Supplementary Note: Sequential Edits to a Two-Helix Minibinder of a SUKH-4 Immunity Protein

The target was a SUKH-4 immunity protein from unclassified Streptomyces, and the sequence used may be one domain of it. Immunity proteins of this kind protect bacteria against toxins. The structures and the binding effects described here were all computed; none was measured in a laboratory.

Target sequence: MNDIVRWRADRAGVVSDVPARRFLLDHGLPESTILFEADREPSEVFSTEIGDEILRIGSFDDDFDFFLDVGTGEVLFGTDRDPEPVFANTSLSAFVACVRWVDAEFPFYSSSDDTQVKWAAGQQAREVLRSVDLACIEAPEGFWTSFAHDVAIGDYYEGSS

Starting binder, 66 residues: METKDERLKKALRKQIEKKQKKLEYVTELAKNTDDPELKEALEEIAESFKAMITFFQRILKRVEKQ

In silico complex, binder last:
């Protein structure tokens, strides 16, 4: 099921980055994917330690958060208990493209597949993610870098989600 | 009944433990690999896992201090 959570104009108004605001209004967020579950409830805007304003757009695995920087449109990963989230994507549209690609591709292999099959899947994931958003795979502490490495070592097999 | 903070601590400890096991695996594989290009790639993966472990550990420390 590929339901969409589109934002109302009054909710989207807190997002000053025009591309992100328009994306939320016109396209919305996928309701539920392997890596991302969209919020249905309004989220408050927080400040990071350096003064960036972010808001929660959904969760990873129930307990971790994806945030949108309302001024830049960047997507970040972390929790509301830490003022220093890590980078995920340069834009909301890139983030949605990445999570949708994973949803379409999963499972990447069987748990019993050879190490070489798993490694190749991880390299493919890096190449696709790079083609969507180069920055998302450049930082060693970024969300997508960690994801692609997890694919390469066998973490995303049939039945793992 | 488990609080939100207790659930988050458990999730963080789980993620840290999982990444530490993955780091041990990748580190051992890099030591036993003769191909210098593959060895370098494995060392990059190890650095990425270390960075994520540090990130999760920082969050856990903040949650534990409240």

The target site combined an aromatic and aliphatic surface (Phe60, Phe64, Phe77, Val86, Trp119 and Ile153) with many charged groups. Asp63, Asp80, Asp82, Glu84, Glu141, Asp150 and Asp155 made it largely acidic, with Arg81 as a basic exception. Ser146 and His149 offered polar contacts on a helix.

The starting binder met this site with two helices. On helix 1, Lys4, Asp5, Arg7, Lys19 and Lys22 formed salt bridges with the target, while Ala11, Leu12 and Gln15 lay against Phe64. On helix 2, Leu38, Ala41 and Ile45 covered Trp119, Phe55 and Phe56 reached Phe77, and Arg58 and Arg62 paired with acidic loop residues. Each mutant below was compared with the parent, meaning the most favorable design up to that point.

1. The first mutant carried Ala11→Leu/Lys19→Tyr, both on helix 1. In the parent, Ala11 sat against the target's Asp63 and Phe64, and Lys19 made a hydrogen bond to Ser146 and a salt bridge with Asp150. The pair was expected to reduce affinity strongly, so the parent was kept. Leu11 held the same two neighbors, and Tyr19 hydrogen-bonded to Ser146 and Asp150. The loss of a positive charge beside Asp150 probably contributed, though the larger residue 11 may have as well.

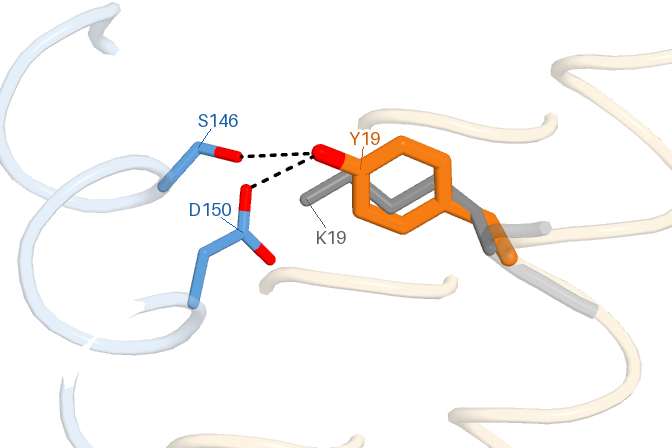
Close-up of Lys19→Tyr near target residues Ser146 and Asp150, with the old side chain in gray, the new one in orange and the target's residues in blue. Each close-up shows one of several predicted models, with close polar atoms joined by dashes; a bond that most other predictions lack is treated as absent in the text.

2. The next mutant, Ile45→Tyr/Ser48→Asn, changed helix 2. Ile45 had lain against the target's Trp119 and His149, and Ser48 had contacted Pro140 and hydrogen-bonded to its backbone. Affinity was expected to fall, and the parent stood. Tyr45 kept its neighbors and added Ala152 and a hydrogen bond to Gln123; Asn48 kept the Pro140 bond and gained one to His149. The contacts, which mostly increased, do not explain the result.

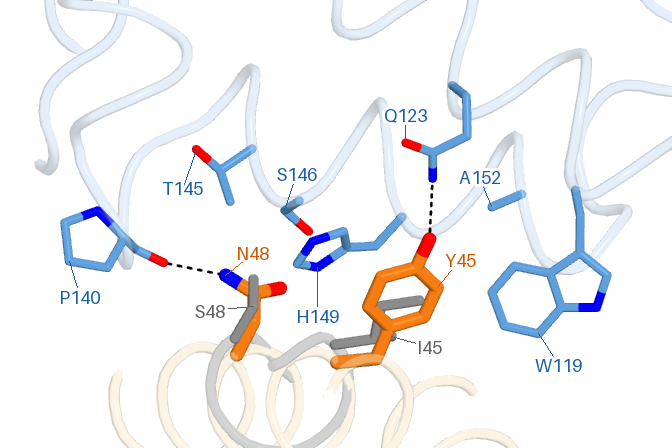
Close-up of Ile45→Tyr and Ser48→Asn with target residues Trp119, Gln123, Pro140, Thr145, Ser146, His149 and Ala152.

3. Arg7→Phe/Phe55→Leu altered one residue on each helix. Arg7 had formed a salt bridge with the target's Asp63, and Phe55 had filled a surface made by Phe77, Gly78, Pro85 and Val86. This mutant was expected to reduce affinity by a large margin and was not carried forward. The model placed neither new side chain clearly enough to assign contacts. A plausible reason is the combined loss of a charge pair and an aromatic ring.

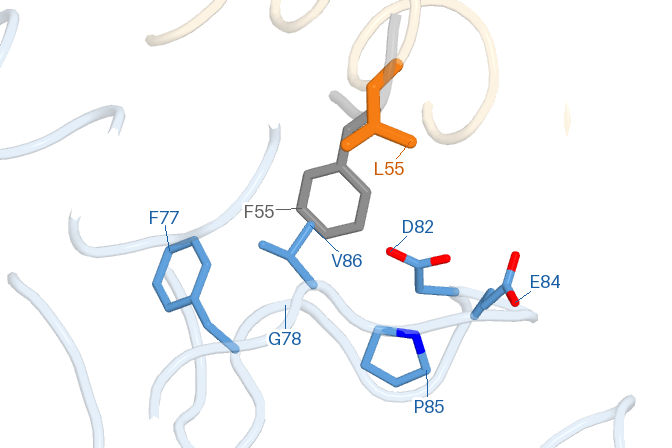
Close-up of Phe55→Leu with target residues Phe77, Gly78, Asp82, Glu84, Pro85 and Val86.

4. Ala11→Met/Leu38→Trp enlarged two side chains. Ala11 had rested on the target's Asp63 and Phe64, and Leu38 on Trp119. A large reduction in affinity was expected, leaving the parent in place. Both new residues kept those neighbors, but elsewhere Phe56 lost Phe77, and Arg58 lost its salt bridge with Glu84. The added bulk may have shifted the helices slightly, although the mutant does not show which edit was responsible.

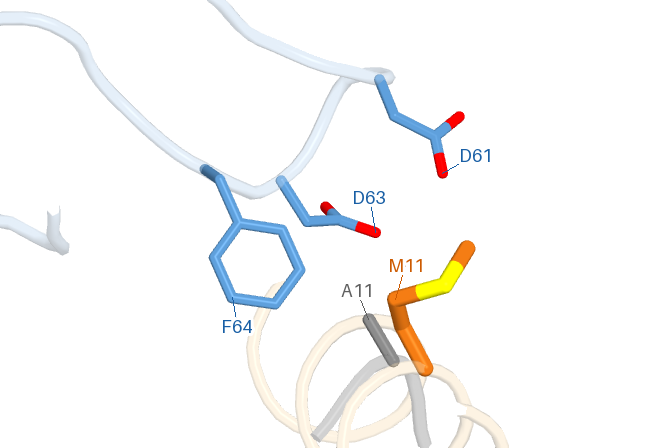
Close-up of Ala11→Met with target residues Asp61, Asp63 and Phe64.

5. Arg7→Gly/Phe55→Ile again changed the residue paired with the target's Asp63 and the one set against Phe77, Gly78, Pro85 and Val86. The expected effect was a strong reduction in affinity; the parent was retained. Neither Gly7 nor Ile55 held a lasting contact with the target, and Phe56 also lost Phe77. Gly cannot replace the charge of Arg, and Ile has no aromatic ring, so either loss could have mattered.

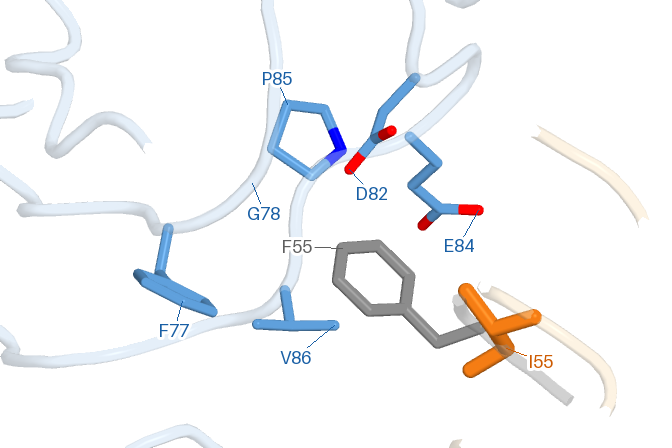
Close-up of Phe55→Ile with target residues Phe77, Gly78, Asp82, Glu84, Pro85 and Val86.

6. Lys4→Phe/Asp5→Glu fell near the start of helix 1, where Lys4 had paired with the target's Asp80 and Asp5 with Arg81. Affinity was expected to decline, and the parent remained. Glu5 preserved the salt bridge with Arg81, whereas Phe4 lay against Arg81 and left Asp80 without its partner. That lost charge pair is the likelier cause, but the edits were not tested apart.

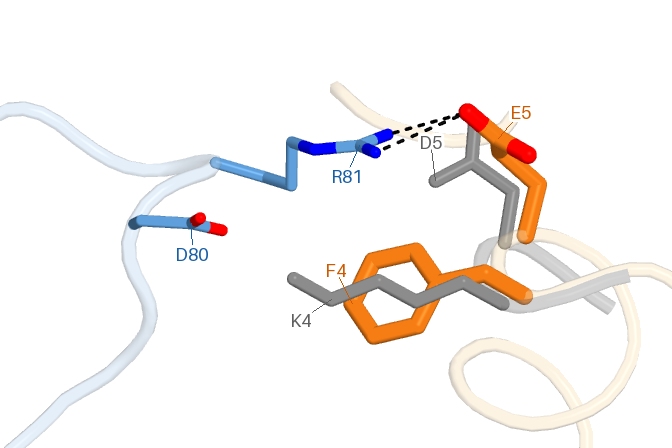
Close-up of Lys4→Phe and Asp5→Glu with target residues Asp80 and Arg81.

7. In Tyr25→Glu/Phe55→Leu, Tyr25 had only light contact with the target's Thr115 and Ile153, while Phe55 was buried against Phe77, Gly78, Pro85 and Val86. The mutant was expected to reduce affinity greatly, so neither edit was kept. Glu25 made no lasting contact, Leu55 retained only a slight touch on Val86, and Arg58 lost its hydrogen bond to the backbone of Glu84. Poorer filling of the hydrophobic surface by Leu is a reasonable inference.

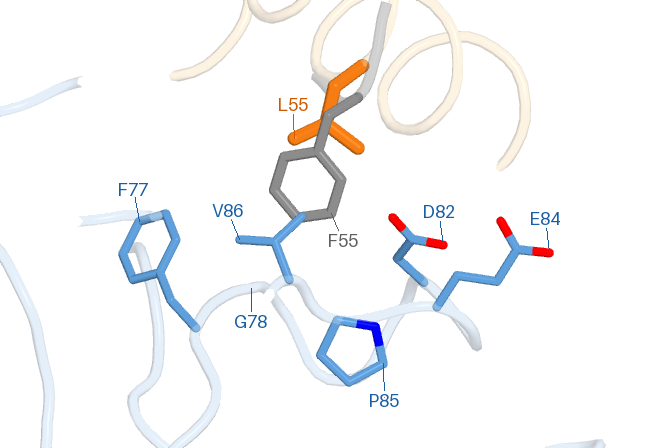
Close-up of Phe55→Leu with target residues Phe77, Gly78, Asp82, Glu84, Pro85 and Val86.

8. Leu29→Lys/Ser48→Glu joined a helix 1 position without lasting target contact to the helix 2 serine that touched the target's Pro140 and hydrogen-bonded to its backbone. This mutant was expected to enhance affinity, and Lys29 and Glu48 were carried into a new parent. Lys29 still made no lasting contact. Glu48 turned to Ser146 and His149, with hydrogen bonds to both, which probably suited this polar patch better than Ser, despite some packing lost elsewhere.

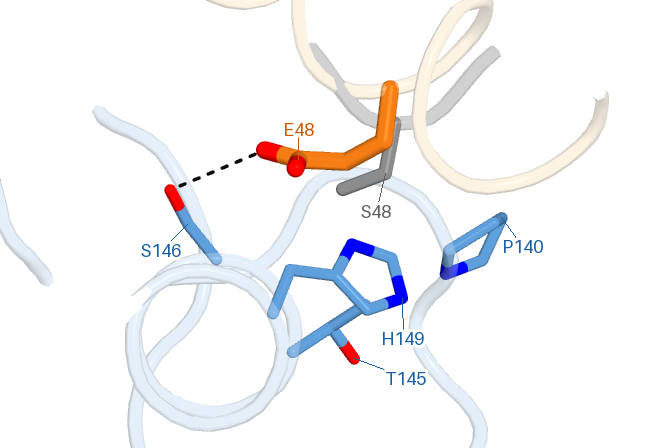
Close-up of Ser48→Glu with target residues Pro140, Thr145, Ser146 and His149.

9. Lys22→Asp/Met52→Phe followed. Lys22 had formed salt bridges with the target's Asp150 and Asp155 and lain against Ile153; Met52 had touched Glu141 and Ser146 only lightly. The pair was expected to enhance affinity, and Asp22 and Phe52 joined the parent. Asp22 sat near two like charges, but the binder's Lys18 now bridged to both aspartates. Phe52 reached Phe77, Gly142 and Ser146, and its larger aromatic surface may have helped.

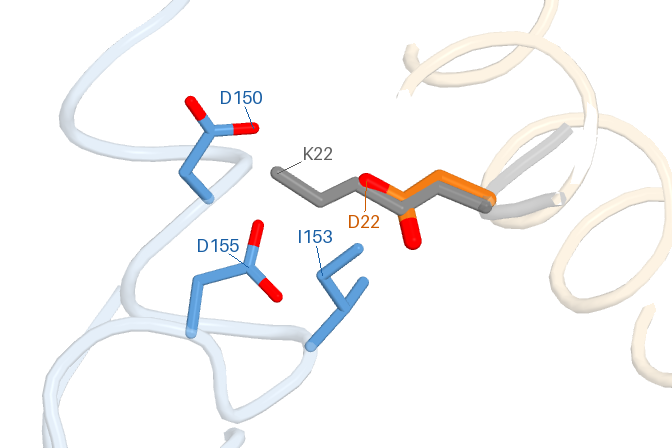
Close-up of Lys22→Asp with target residues Asp150, Ile153 and Asp155.

10. Asp22→Lys/Glu48→Ser restored two starting residues while keeping Lys29 and Phe52. Asp22 had touched the target's Ile153 close to Asp150 and Asp155, and Glu48 had hydrogen-bonded to Ser146 and His149. Affinity was expected to drop, so the parent was unchanged. Lys22 regained its salt bridges, but Lys18 lost its own, and Ser48 made only faint contacts. The missing Glu48 hydrogen bonds offer one likely reason.

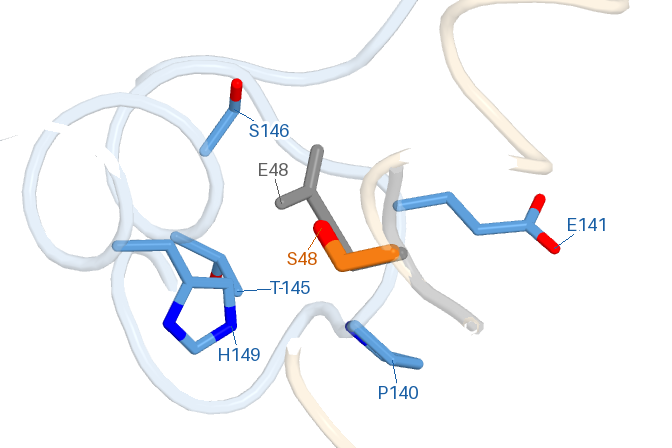
Close-up of Glu48→Ser with target residues Pro140, Glu141, Thr145, Ser146 and His149.

11. Asp5→Arg/Arg62→Phe exchanged charges at opposite ends of the binder chain. Asp5 had paired with the target's Arg81, and Arg62 had paired with Asp82 while also lying against Pro83. Affinity was expected to be reduced severely, and the parent was kept. Arg5 faced Arg81 with the same charge, and Phe62 rested on Arg81 and Pro83 without a salt bridge. Repulsion at Arg81 is a simple explanation, though not an isolated one.

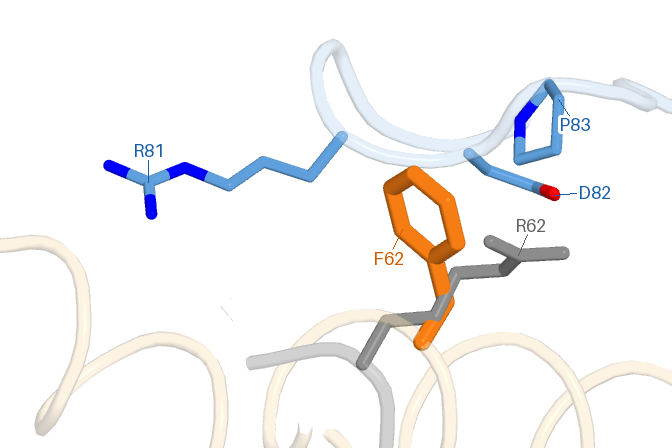
Close-up of Arg62→Phe with target residues Arg81, Asp82 and Pro83.

12. Leu38→Tyr/Phe49→His were both on helix 2. Leu38 had covered the target's Trp119, and Phe49 had lain against His149 and Ile153. The mutant was expected to enhance affinity, and Tyr38 and His49 entered the parent. Tyr38 stayed on Trp119, while His49 had only weak contact with His149, Asp150 and Ile153. Val26 gained Ile153 and Phe56 gained Phe77, but these contacts do not settle why the pair was favored.

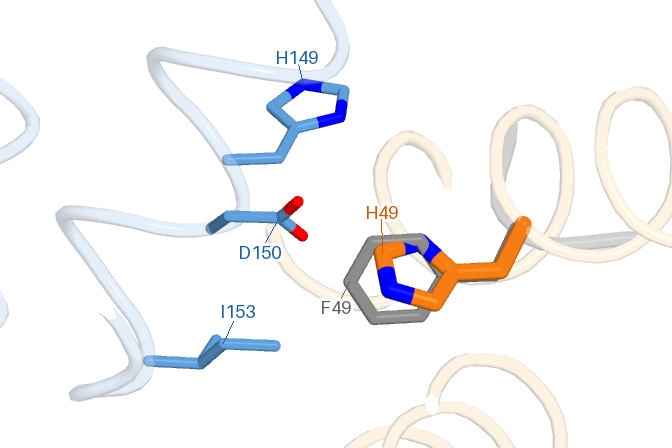
Close-up of Phe49→His with target residues His149, Asp150 and Ile153.

13. Ala11→Val/Lys19→Leu returned to helix 1, where Ala11 lay against the target's Asp63 and Phe64, and Lys19 was bonded to Ser146 and Asp150. A large loss of affinity was expected, and the parent persisted. Val11 kept both neighbors, but Leu19 held no lasting contact, and Gln15 lost Phe64. Leu can form neither the salt bridge nor the hydrogen bond of Lys19, a likely part of the penalty.

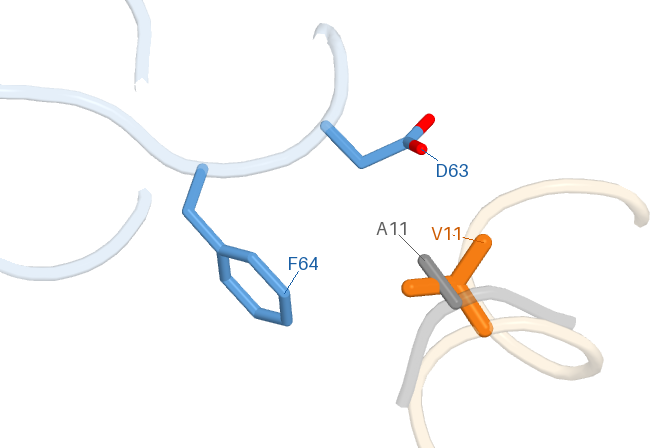
Close-up of Ala11→Val with target residues Asp63 and Phe64.

14. Leu12→Gly/Arg62→Leu removed a side chain resting on the target's Phe64 and a charge paired with Asp82. The mutant was expected to leave affinity essentially unchanged, and the parent was retained. Gly12 had little contact with Phe64, but the binder's Leu8 moved onto that ring, while Leu62 still touched Asp82. The new Leu8 contact may have offset part of the loss.

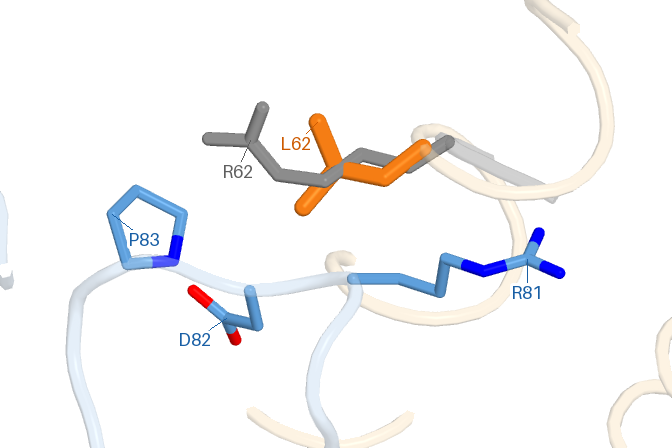
Close-up of Arg62→Leu with target residues Arg81, Asp82 and Pro83.

15. Gln15→Tyr/Ala51→His modified residues that had contacted the target's Phe64 and Glu141, respectively. No appreciable change in affinity was expected, so the edits were not adopted. Tyr15 added Phe60 and Asp61, including a hydrogen bond to Asp61, and His51 gained a hydrogen bond to Glu141. Why these extra contacts brought no expected benefit is not evident from the model.

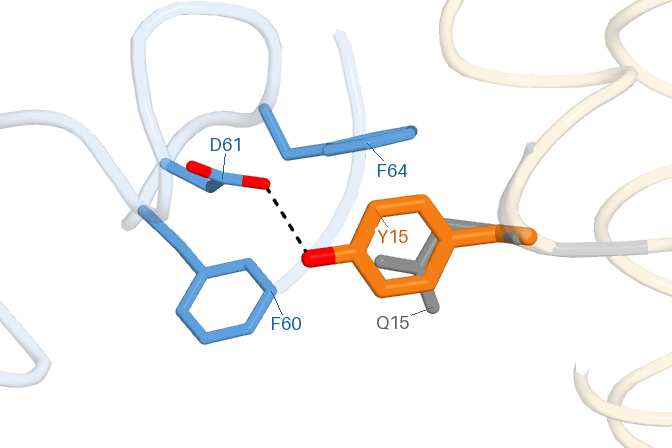
Close-up of Gln15→Tyr with target residues Phe60, Asp61 and Phe64.

16. Arg7→Thr/Glu48→Arg changed the partner of the target's Asp63 and the residue hydrogen-bonded to Ser146 and His149. It was expected to reduce affinity strongly, and the parent was kept. Thr7 only grazed Asp63. Arg48 gained a salt bridge with Glu141 but gave up both earlier hydrogen bonds. The loss of the charge pair at Asp63 probably weighed against the mutant, with an unknown share due to residue 48.

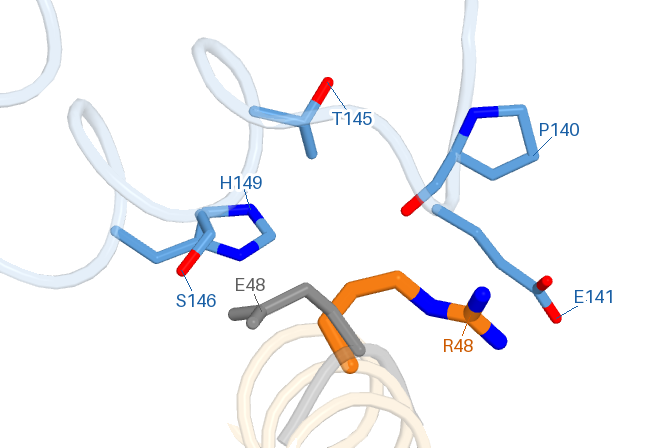
Close-up of Glu48→Arg with target residues Pro140, Glu141, Thr145, Ser146 and His149.

17. Ala41→Met/Glu48→Pro altered helix 2, where Ala41 lay against the target's Trp119 and Glu48 bonded to Ser146 and His149. Affinity was expected to be greatly reduced, so the parent did not change. Met41 remained on Trp119, while Pro48 touched Thr145 and His149 without the hydrogen bonds. Proline also fits poorly within a helix, which may have added to the harm.

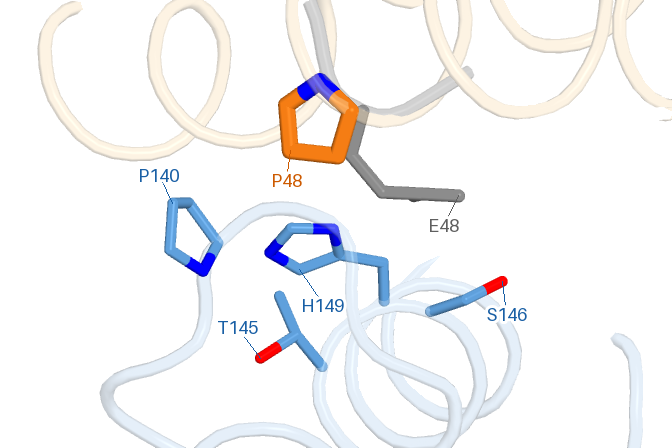
Close-up of Glu48→Pro with target residues Pro140, Thr145, Ser146 and His149.

18. Asp22→Ser/Phe52→Val shortened two side chains. Asp22 had lain against the target's Ile153, and Phe52 had covered Phe77, Val86, Glu141, Gly142 and Ser146. The mutant was expected to reduce affinity, and the parent was retained. Ser22 and Val52 made only marginal contacts, with Ile153 and Ser146 respectively, and Lys18 lost its salt bridge with Asp150. The smaller, non-aromatic Val probably left much of the Phe52 surface uncovered.

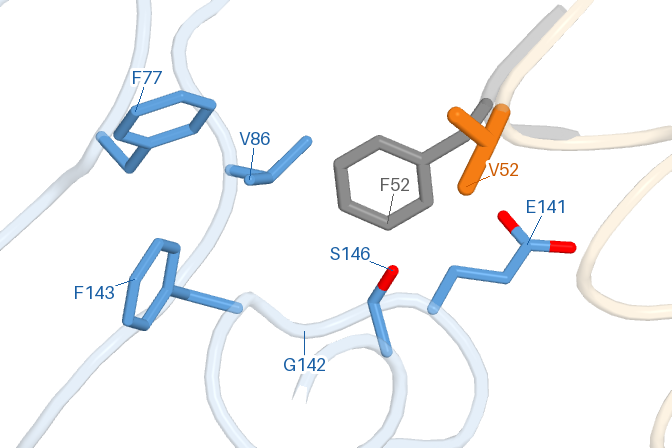
Close-up of Phe52→Val with target residues Phe77, Val86, Glu141, Gly142, Phe143 and Ser146.

The most favorable design overall was therefore the parent formed by the twelfth mutant. It differed from the starting binder by Lys22→Asp, Leu29→Lys, Leu38→Tyr, Ser48→Glu, Phe49→His and Met52→Phe, and was expected to bind with much higher affinity.

Final binder: METKDERLKKALRKQIEKKQKDLEYVTEKAKNTDDPEYKEALEEIAEEHKAFITFFQRILKRVEKQ

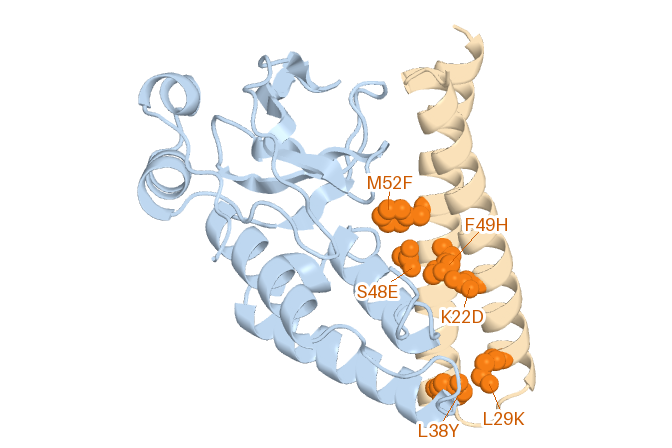
The whole final complex, with the target in pale blue, the binder in pale orange and the side chains that differ from the start shown as orange spheres.

Taken together, the predictions favored a binder that matched the target's charges along helix 1 and covered its hydrophobic surface from helix 2. Positive residues suited the acidic groups: Lys4 at Asp80, Arg7 at Asp63 and Lys19 at Asp150. Every mutant that replaced one of them was expected to bind less well, though always with a second edit present. Position 5 called for an acid facing Arg81; Glu preserved that pairing, whereas Arg placed like charges together.

On helix 2, Phe55 appeared to need its aromatic ring against Phe77 and Val86, since both Leu and Ile accompanied large expected losses. Phe52 was likewise favored over Met and Val in the pairs tested. Glu48, bonded to Ser146 and His149, was the preferred residue at its position, with Ser, Asn, Arg and Pro all appearing in less favorable designs. Tyr38 was favored over Leu beside Trp119, but only together with His49, and Trp38 appeared in a poor mutant.

Small Ala11 seemed best left alone, as Leu, Met and Val each coincided with a large expected loss. Asp22 belonged to the favored designs despite its acidic neighbors, perhaps because Lys18 could pair with them. Positions 12, 15, 51 and 62 looked more tolerant, although Arg62→Phe appeared in a poor mutant with Asp5→Arg. The predictions thus advise against removing the helix 1 charge pairs, trimming the aromatic residues over Phe77, enlarging residue 11 or placing proline at position 48. Because the edits were made in pairs, each of these lessons remains provisional.